User: The starting design is a 64-residue minibinder: MIEQLSPEKRTHFFVLVAPKDEDSPWSADPNSPEAVAYGDELIAGAGQGAIRRIFERLLRFDRA

Its target is the cell envelope biogenesis protein TolA from Pseudomonadota, or possibly one domain of it: MPNFKLQSIFLAVGIVASTTLLAQGLPKAEYKAGQQVVADDYKAAKAQCDALSGNAKDICVVDAKAGRNVAKANLEANYQPTEKNHYKARLTKAEGDYDMAKERCSEKAGNAKDVCVKEAKSLEVTAKADAKVQMQTRAANKESRETTQDARKDAAEDKTTAAYALAKEKCDAMAGVAKDTCVSEAKVKFGK

In silico complex, binder last:
């Protein structure tokens, strides 16, 4: 079953843009500012780990690194919003979530620890598989929307051309100024 | 929750925690009701972690 959500409701009057899908990347200045926020958050988060010891500190450090990597990947995807970069960001999140979950397994022993780690791995594999499906589905939907918009644009042009030709032909039943006025009004009505 | 941030800081939050794409609830308007619900879901689902820390850091900047 196709599972797409097209949300071009009452505000979608501009949906007929024929050249680009609607996402644009961040300006370079905002990208650089975001890089600084990521660096500052990581530095602060890692410094807070220094107040911890043992397993709690190890979890804190893994969380800080995973958070940095995810924020960097999201920032890249917002700066260059390609389907490949969106996919990479989702992979990075899945990997970070795995790293954090695995680290929390270190409190367990024996079979309980092995089950904990396998559960984390199962979730990672699932998230990565879902990310790949999403990327492929979005690419297919984007192509479908572009094809549909092109067809609608071509149809609208043909309809307008035929309507103008009809209106202009009706003017041929008139003479002199009446005919000229009729033609001028037809040109205005159909943007000719 | 996310409504505690100014509109500009909501945009900054989403840029760091979520990719902008056509399916994202925040991509058309990061201040829409749909975007607000999505942001609250991200913060609630994160528990302790980078998403919550980024939200709290941005909130602190708004109050400063």
């Amino acid at each position: 079953m196709p599972n797409f959500k097209l949300q071009s409701i009452f505000l979608a009057v501009g949906i007929v843009a024929s050249t680009t899908l609607l996402a644009q990347g961040l300006p370079k200045a905002e990208y650089k500012a975001g890089q600084q926020v990521v660096a500052d958050d990581y530095k602060a988060a890692k410094a807070q780990c220094d107040a911890l010891s043992g397993n709690a500190k190890d979890i804190c450090v893994v969380d800080a690194k995973a958070g940095r990597n995810v924020a960097k990947a999201n920032l890249e995807a917002n700066y260059q919003p390609t389907e490949k970069n969106h996919y990479k960001a989702r992979l990075t999140k899945a990997e970070g979530d795995y790293d954090m979950a695995k680290e929390r397994c270190s409190e367990k022993a024996g079979n309980a620890k092995d089950v904990c780690v396998k559960e984390a791995k199962s979730l990672e594999v699932t998230a990565k598989a879902d990310a790949k499906v999403q990327m492929q589905t979005r690419a297919a939907n984007k192509e479908s929307r572009e094809t549909t918009q092109d067809a609608r644009k071509d149809a609208a042009e043909d309809k307008t051309t035929a309507a103008y030709a009809l209106a202009k032909e009706k003017c041929d039943a008139m003479a002199g100024v009446a005919k000229d006025t009729c033609v001028s009004e037809a040109k205005v009505k159909f943007g000719k | 929750m996310i409504e505690q941030l100014s509109p500009e800081k909501r945009t900054h939050f989403f840029v760091l925690v979520a990719p902008k794409d056509e399916d994202s609830p925040w991509s058309a308007d990061p201040n829409s009701p749909e975007a607000v619900a999505y942001g609250d879901e991200l913060i609630a689902g994160a528990g302790q972690g980078a998403i919550r820390r980024i939200f709290e850091r941005l909130l602190r900047f708004d109050r400063a």

How does the binder sit on it?

Model: The starting design has no reliable placement on TolA, so no contacts can be assigned to it. Every structure and outcome here is computed, not measured. Each trial is compared with the current lead, the best design so far.

User: What does p.Ile54Tyr do in the binder's third helix?

Model: It scores below the current lead and is dropped. A branched aliphatic side chain becomes a larger aromatic ring with a hydroxyl. Neither version has a dependable position on the target, so contacts cannot explain the result.

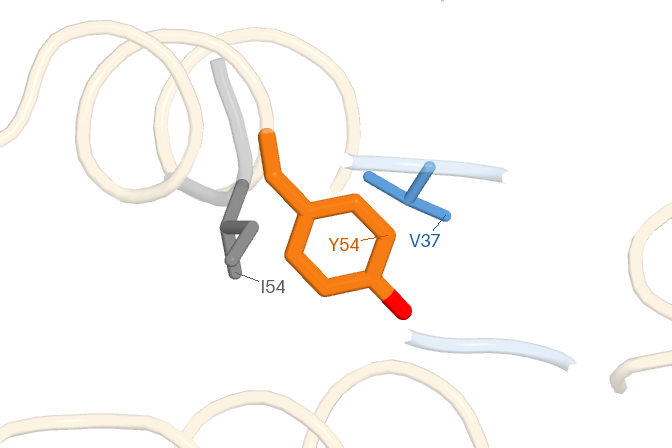
Binder change p.Ile54Tyr near target Val37, with the old binder overlaid on the new pose, the old side chain gray, the new one orange and target residues blue. Only one of the repeated predictions is pictured each time, with dashes for its possible hydrogen bonds; some don't hold up in repeat predictions, and the text doesn't count them.

User: And p.Leu16His in the first helix, together with p.Glu22Asp in a loop?

Model: The pair is a predicted loss. One change makes a hydrophobic position more polar, and the other shortens an acidic side chain. Placement stays uncertain, and their effects cannot be separated.

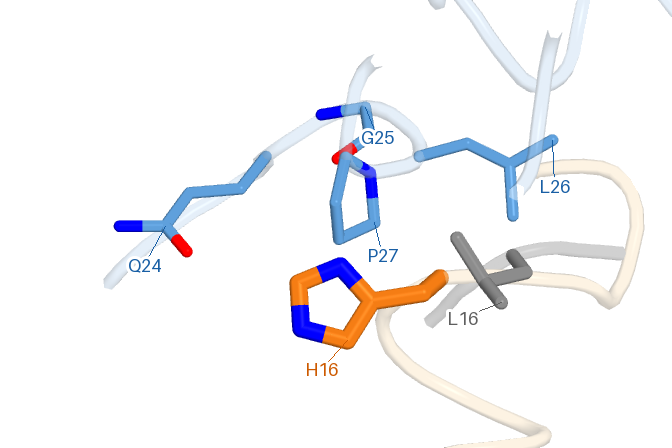
Binder change p.Leu16His, overlaid near target Gln24, Gly25, Leu26 and Pro27.

User: What about p.Leu16Asn alone?

Model: That is predicted to be harmful. Asparagine is more polar than leucine and less suited to a helix. Either property could matter, but there is no trustworthy interface to inspect.

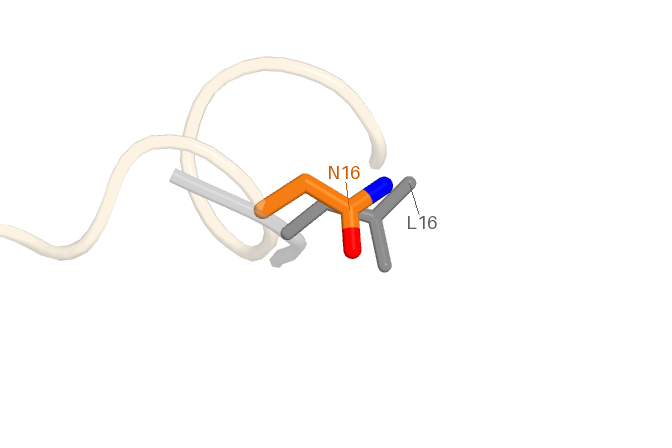
Binder change p.Leu16Asn in overlay, with no target residue near enough to draw.

User: How does p.Ile54Val fare?

Model: It scores below the current lead. Valine keeps isoleucine's branching and hydrophobic character but is one carbon smaller. With the binder still unplaced, the cause remains open.

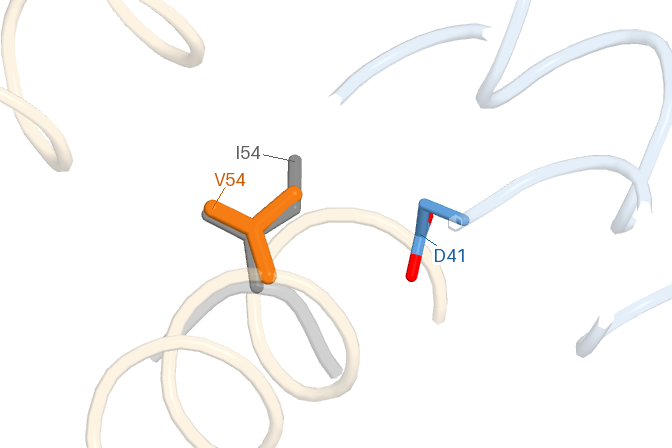
Binder change p.Ile54Val beside target Asp41.

User: What happens with p.Asp23Phe?

Model: This loop change is predicted to be damaging. It trades a negative charge for an aromatic ring, though neither residue can be reliably paired with a target partner.

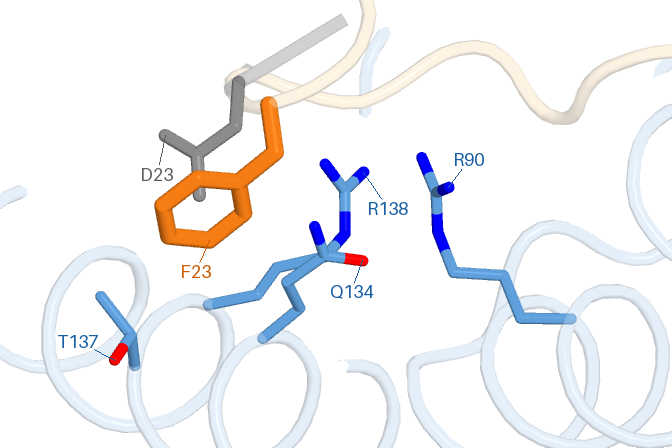
Binder change p.Asp23Phe, overlaid near target Arg90, Gln134, Thr137 and Arg138.

User: And p.Leu16Ser?

Model: It brings a predicted loss. Serine, like asparagine, removes hydrophobic surface and favors a helix less than leucine does. That suggests a shared cause, but the docking is too uncertain to confirm it.

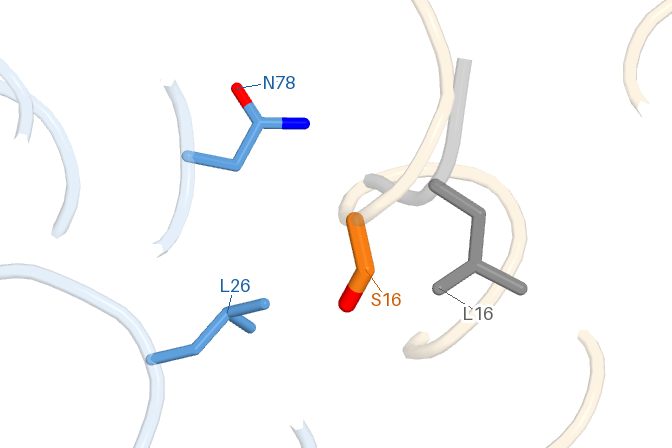
Binder change p.Leu16Ser, overlaid near target Leu26 and Asn78.

User: What comes of p.Val17His with p.Asp21Gln?

Model: Together they score below the current lead, which is still the starting design. The first helix gains a polar ring and a loop loses a negative charge. No clear binding arrangement emerges, and neither change can be singled out.

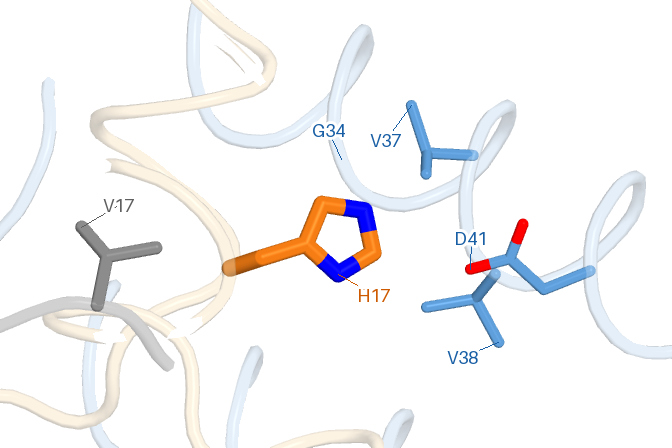
Binder change p.Val17His, overlaid near target Gly34, Val37, Val38 and Asp41.

User: What does p.Lys20Ala do?

Model: It gives a predicted gain and becomes the current lead. The previously unplaced binder now has a defined position. Its loop residue Ala20 rests against target Leu21, while its backbone hydrogen-bonds to target Asn78 and His86. Replacing a long, charged side chain with a methyl group plausibly lets the loop come close enough for those bonds.

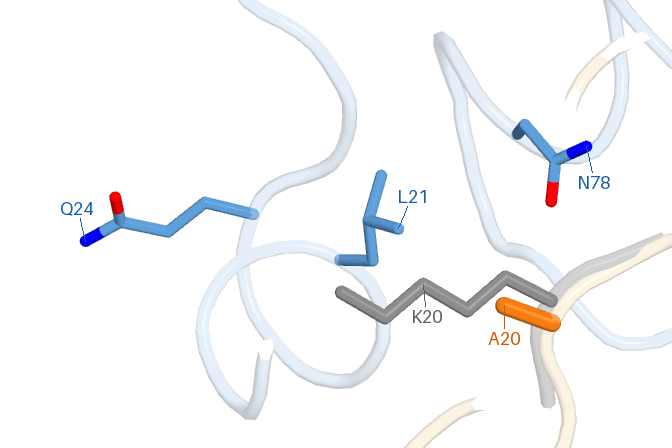
Binder change p.Lys20Ala with target Leu21, Gln24 and Asn78.

User: How about p.Leu16Thr with p.Ala20Tyr?

Model: They are predicted to destabilize the complex severely, so both are discarded. In the current lead, binder Leu16 nestles against target Gly34, Val37 and Leu75, and its backbone hydrogen-bonds to target Asn74. With Leu16 and Ala20 replaced, the binder loses its defined position. Threonine may fill the hydrophobic patch poorly, or tyrosine may crowd the loop; this trial cannot tell which.

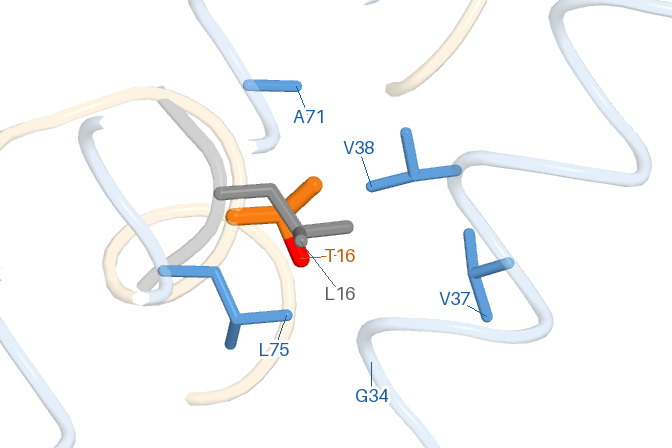
Binder change p.Leu16Thr, laid onto the earlier pose near target Gly34, Val37, Val38, Ala71 and Leu75.

User: What is the effect of p.Thr11Arg?

Model: It is predicted to be tolerated, scoring about level with the current lead, and is not kept. In the first helix, binder Thr11 has no consistent partner, whereas Arg11 forms a salt bridge with target Glu30. However, binder Ala20 and Trp26 lose their packing against target Leu21, as does binder Arg57 against target Asp41, which may offset the bridge.

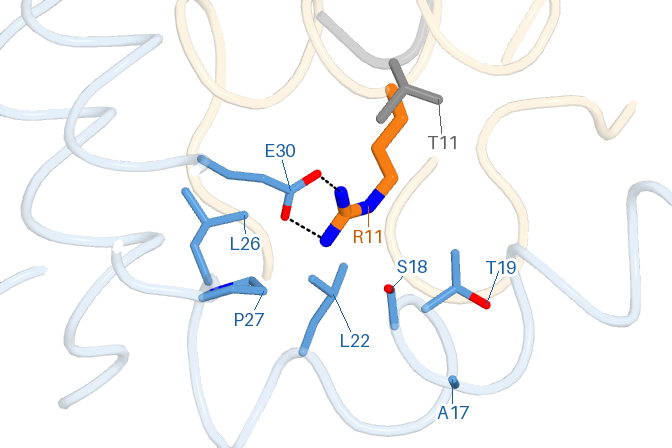
Binder change p.Thr11Arg with target residues including Leu22, Leu26, Pro27 and Glu30.

User: And p.Val15Glu with p.Leu16Trp?

Model: The result is a large predicted loss. In the current lead, binder Val15 lies against target Leu26 and Asn78 and hydrogen-bonds to Asn78 through its backbone, while binder Leu16 occupies its hydrophobic patch. The variant has no dependable placement. A charge at a largely nonpolar contact, a bulky indole, or both could be responsible.

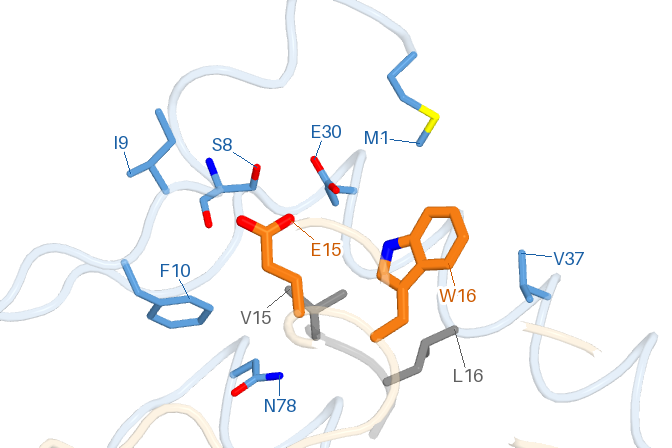
Binder changes p.Val15Glu and p.Leu16Trp with target residues including Glu30, Val37 and Asn78.

User: What about p.His12Leu?

Model: It is predicted to be strongly advantageous and joins Ala20 in the current lead. Binder His12, in the first helix, makes no lasting contact, and Leu12 only grazes target Glu30, Ala33, Gly34 and Val37. Elsewhere, the backbones of binder Val15 and target Leu75 form a hydrogen bond, binder Arg53 replaces Arg57 in packing against target Asp41, and binder Ala20 leaves target Leu21. Leucine may help the helix settle on this mostly nonpolar surface, since its light contacts alone hardly explain so large a gain.

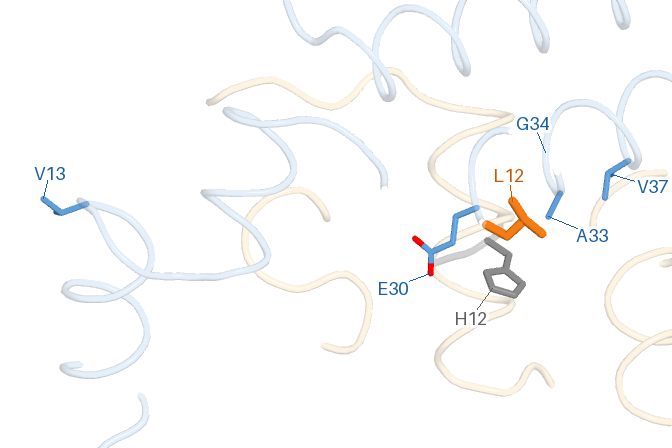
Binder change p.His12Leu with target Val13, Glu30, Ala33, Gly34 and Val37.

User: What happens when p.Thr11Arg is paired with p.Phe61Gln?

Model: The pair scores above the current lead, and both changes are carried forward. Binder Arg11 again makes the salt bridge to target Glu30 that threonine lacks. In the third helix, binder Gln61 brushes target Val37, as phenylalanine does. New packing joins binder Val15 to target Leu75 and binder Ile54 to target Asp41. Meanwhile, Val15 loses its backbone bond with Leu75, and binder Ala18 loses its backbone bond to target Asn78. Arg11 alone is neutral in an earlier background, so neither change can claim the credit.

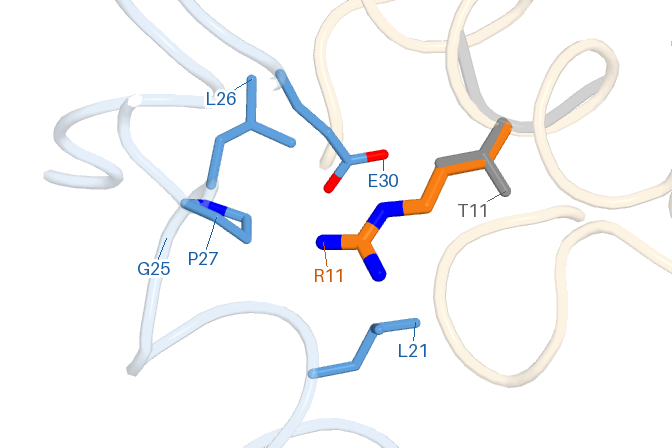
Binder change p.Thr11Arg with target Leu21, Gly25, Leu26, Pro27 and Glu30.

User: How does p.Leu58Arg fare in the third helix?

Model: It is predicted to destabilize the complex, so leucine stays. Binder Leu58 only skims target Val37, while Arg58 forms a salt bridge with target Asp41, and the binder shifts. Binder Leu12 and Leu16 gain packing against target Val37 and Ala71, respectively, and the Ala18 backbone bond returns. But binder Val15 stops packing against target Leu75 and Asn78, and Leu16 leaves target Gly34. The bridge seems to come at the expense of the first helix's fit.

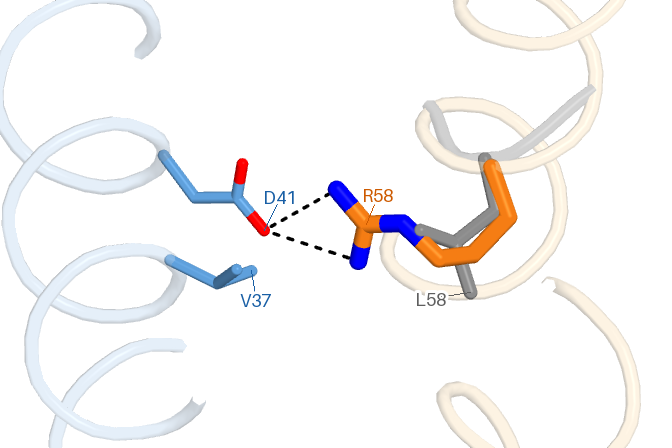
Binder change p.Leu58Arg, overlaid near target Val37 and Asp41.

User: And p.Val15Ala with p.Gln61Met?

Model: They are predicted to be harmless but offer no clear gain, and are not adopted. Binder Ala15 keeps valine's contacts with target Leu26 and Asn78, but exchanges packing against target Leu75 for a bond between backbones. Binder Met61 presses against target Val37, which glutamine scarcely reaches. Binder Arg11 and Leu12 gain packing against target Leu26 and Gly34, respectively, while binder Ala50 leaves target Gly67. These exchanges may roughly cancel.

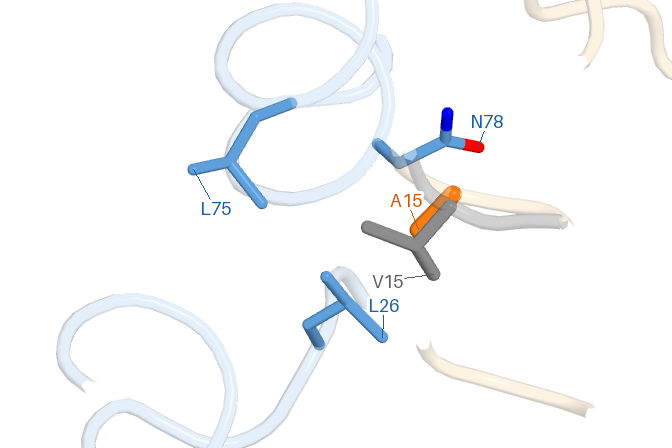
Binder change p.Val15Ala with target Leu26, Leu75 and Asn78.

User: What does p.Asp29Ser do?

Model: It scores about the same as the current lead, which stays as it is. Neither side chain consistently reaches the target from this loop position, probably explaining why losing the charge matters little.

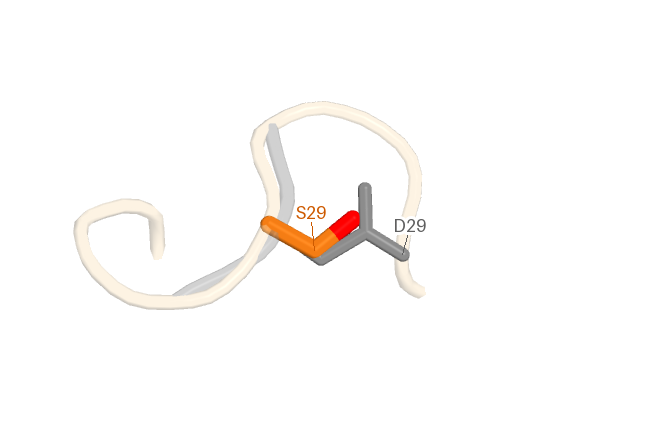
Binder change p.Asp29Ser, with no target residue close enough to show.

User: What about p.Leu16Phe?

Model: It is predicted to be very damaging and is rejected. Binder Phe16 keeps leucine's contacts with target Gly34, Val37 and Asn74, but leans on Val38 instead of Leu75. Binder Val15 loses its packing against target Leu75 and Asn78, as does binder Arg53 against target Asp41. Binder Pro19 and Asp21 now meet target His86, and the Ala18 backbone bond returns, evidently without compensating. The rigid ring may be too bulky to let its neighbors seat properly.

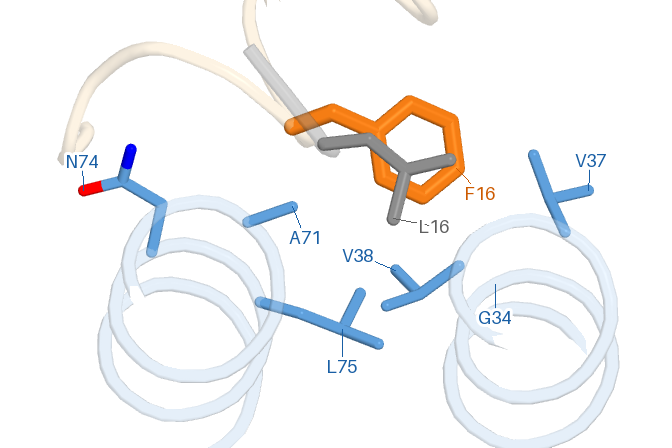
Binder change p.Leu16Phe with target Gly34, Val37, Val38, Ala71, Asn74 and Leu75.

User: Which design is best overall?

Model: The one carrying p.Thr11Arg, p.His12Leu, p.Lys20Ala and p.Phe61Gln scores far above the start and has a confidently predicted interface. Its sequence is: MIEQLSPEKRRLFFVLVAPADEDSPWSADPNSPEAVAYGDELIAGAGQGAIRRIFERLLRQDRA

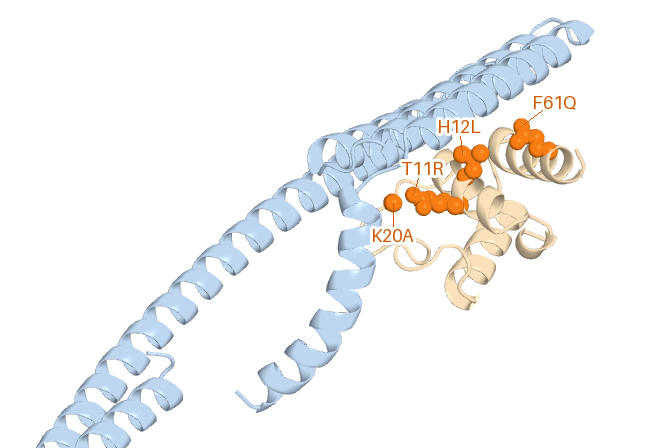
The whole final complex, with the target pale blue, the binder pale orange and side chains that differ from the start as orange spheres.

User: What does this target want from a binder?

Model: The predictions favor a first helix with aliphatic side chains facing target Leu26, Gly34, Val37 and Leu75. Leucine is preferred over histidine at binder position 12, and every variant replacing Leu16 scores lower. Position 15 suits valine, with alanine tolerated alongside Met61. In the following loop, a small residue at position 20 is favored. Backbone hydrogen bonds tie this stretch to target Asn74, Asn78 and His86.

Complementary charges surround that core in the model: binder Arg11 pairs with target Glu30, binder Asp21 and Asp23 with target Arg138, and binder Arg53 with target Asp41. Binder Gln48, Ala50 and Arg57 add contacts with target Met100, Gly67 and Asp40, respectively. Binder Ile54 lies against target Val37 and Asp41, and outscores valine and tyrosine in the starting background.

The predictions argue against polar or aromatic residues at binder position 16, lysine at 20, phenylalanine at 23 and arginine at 58. Glutamate at 15 and tyrosine at 20 are also suspect, though seen only in paired changes. Overall, they favor preserving the fit of binder Val15 and Leu16 over adding a salt bridge that disturbs it.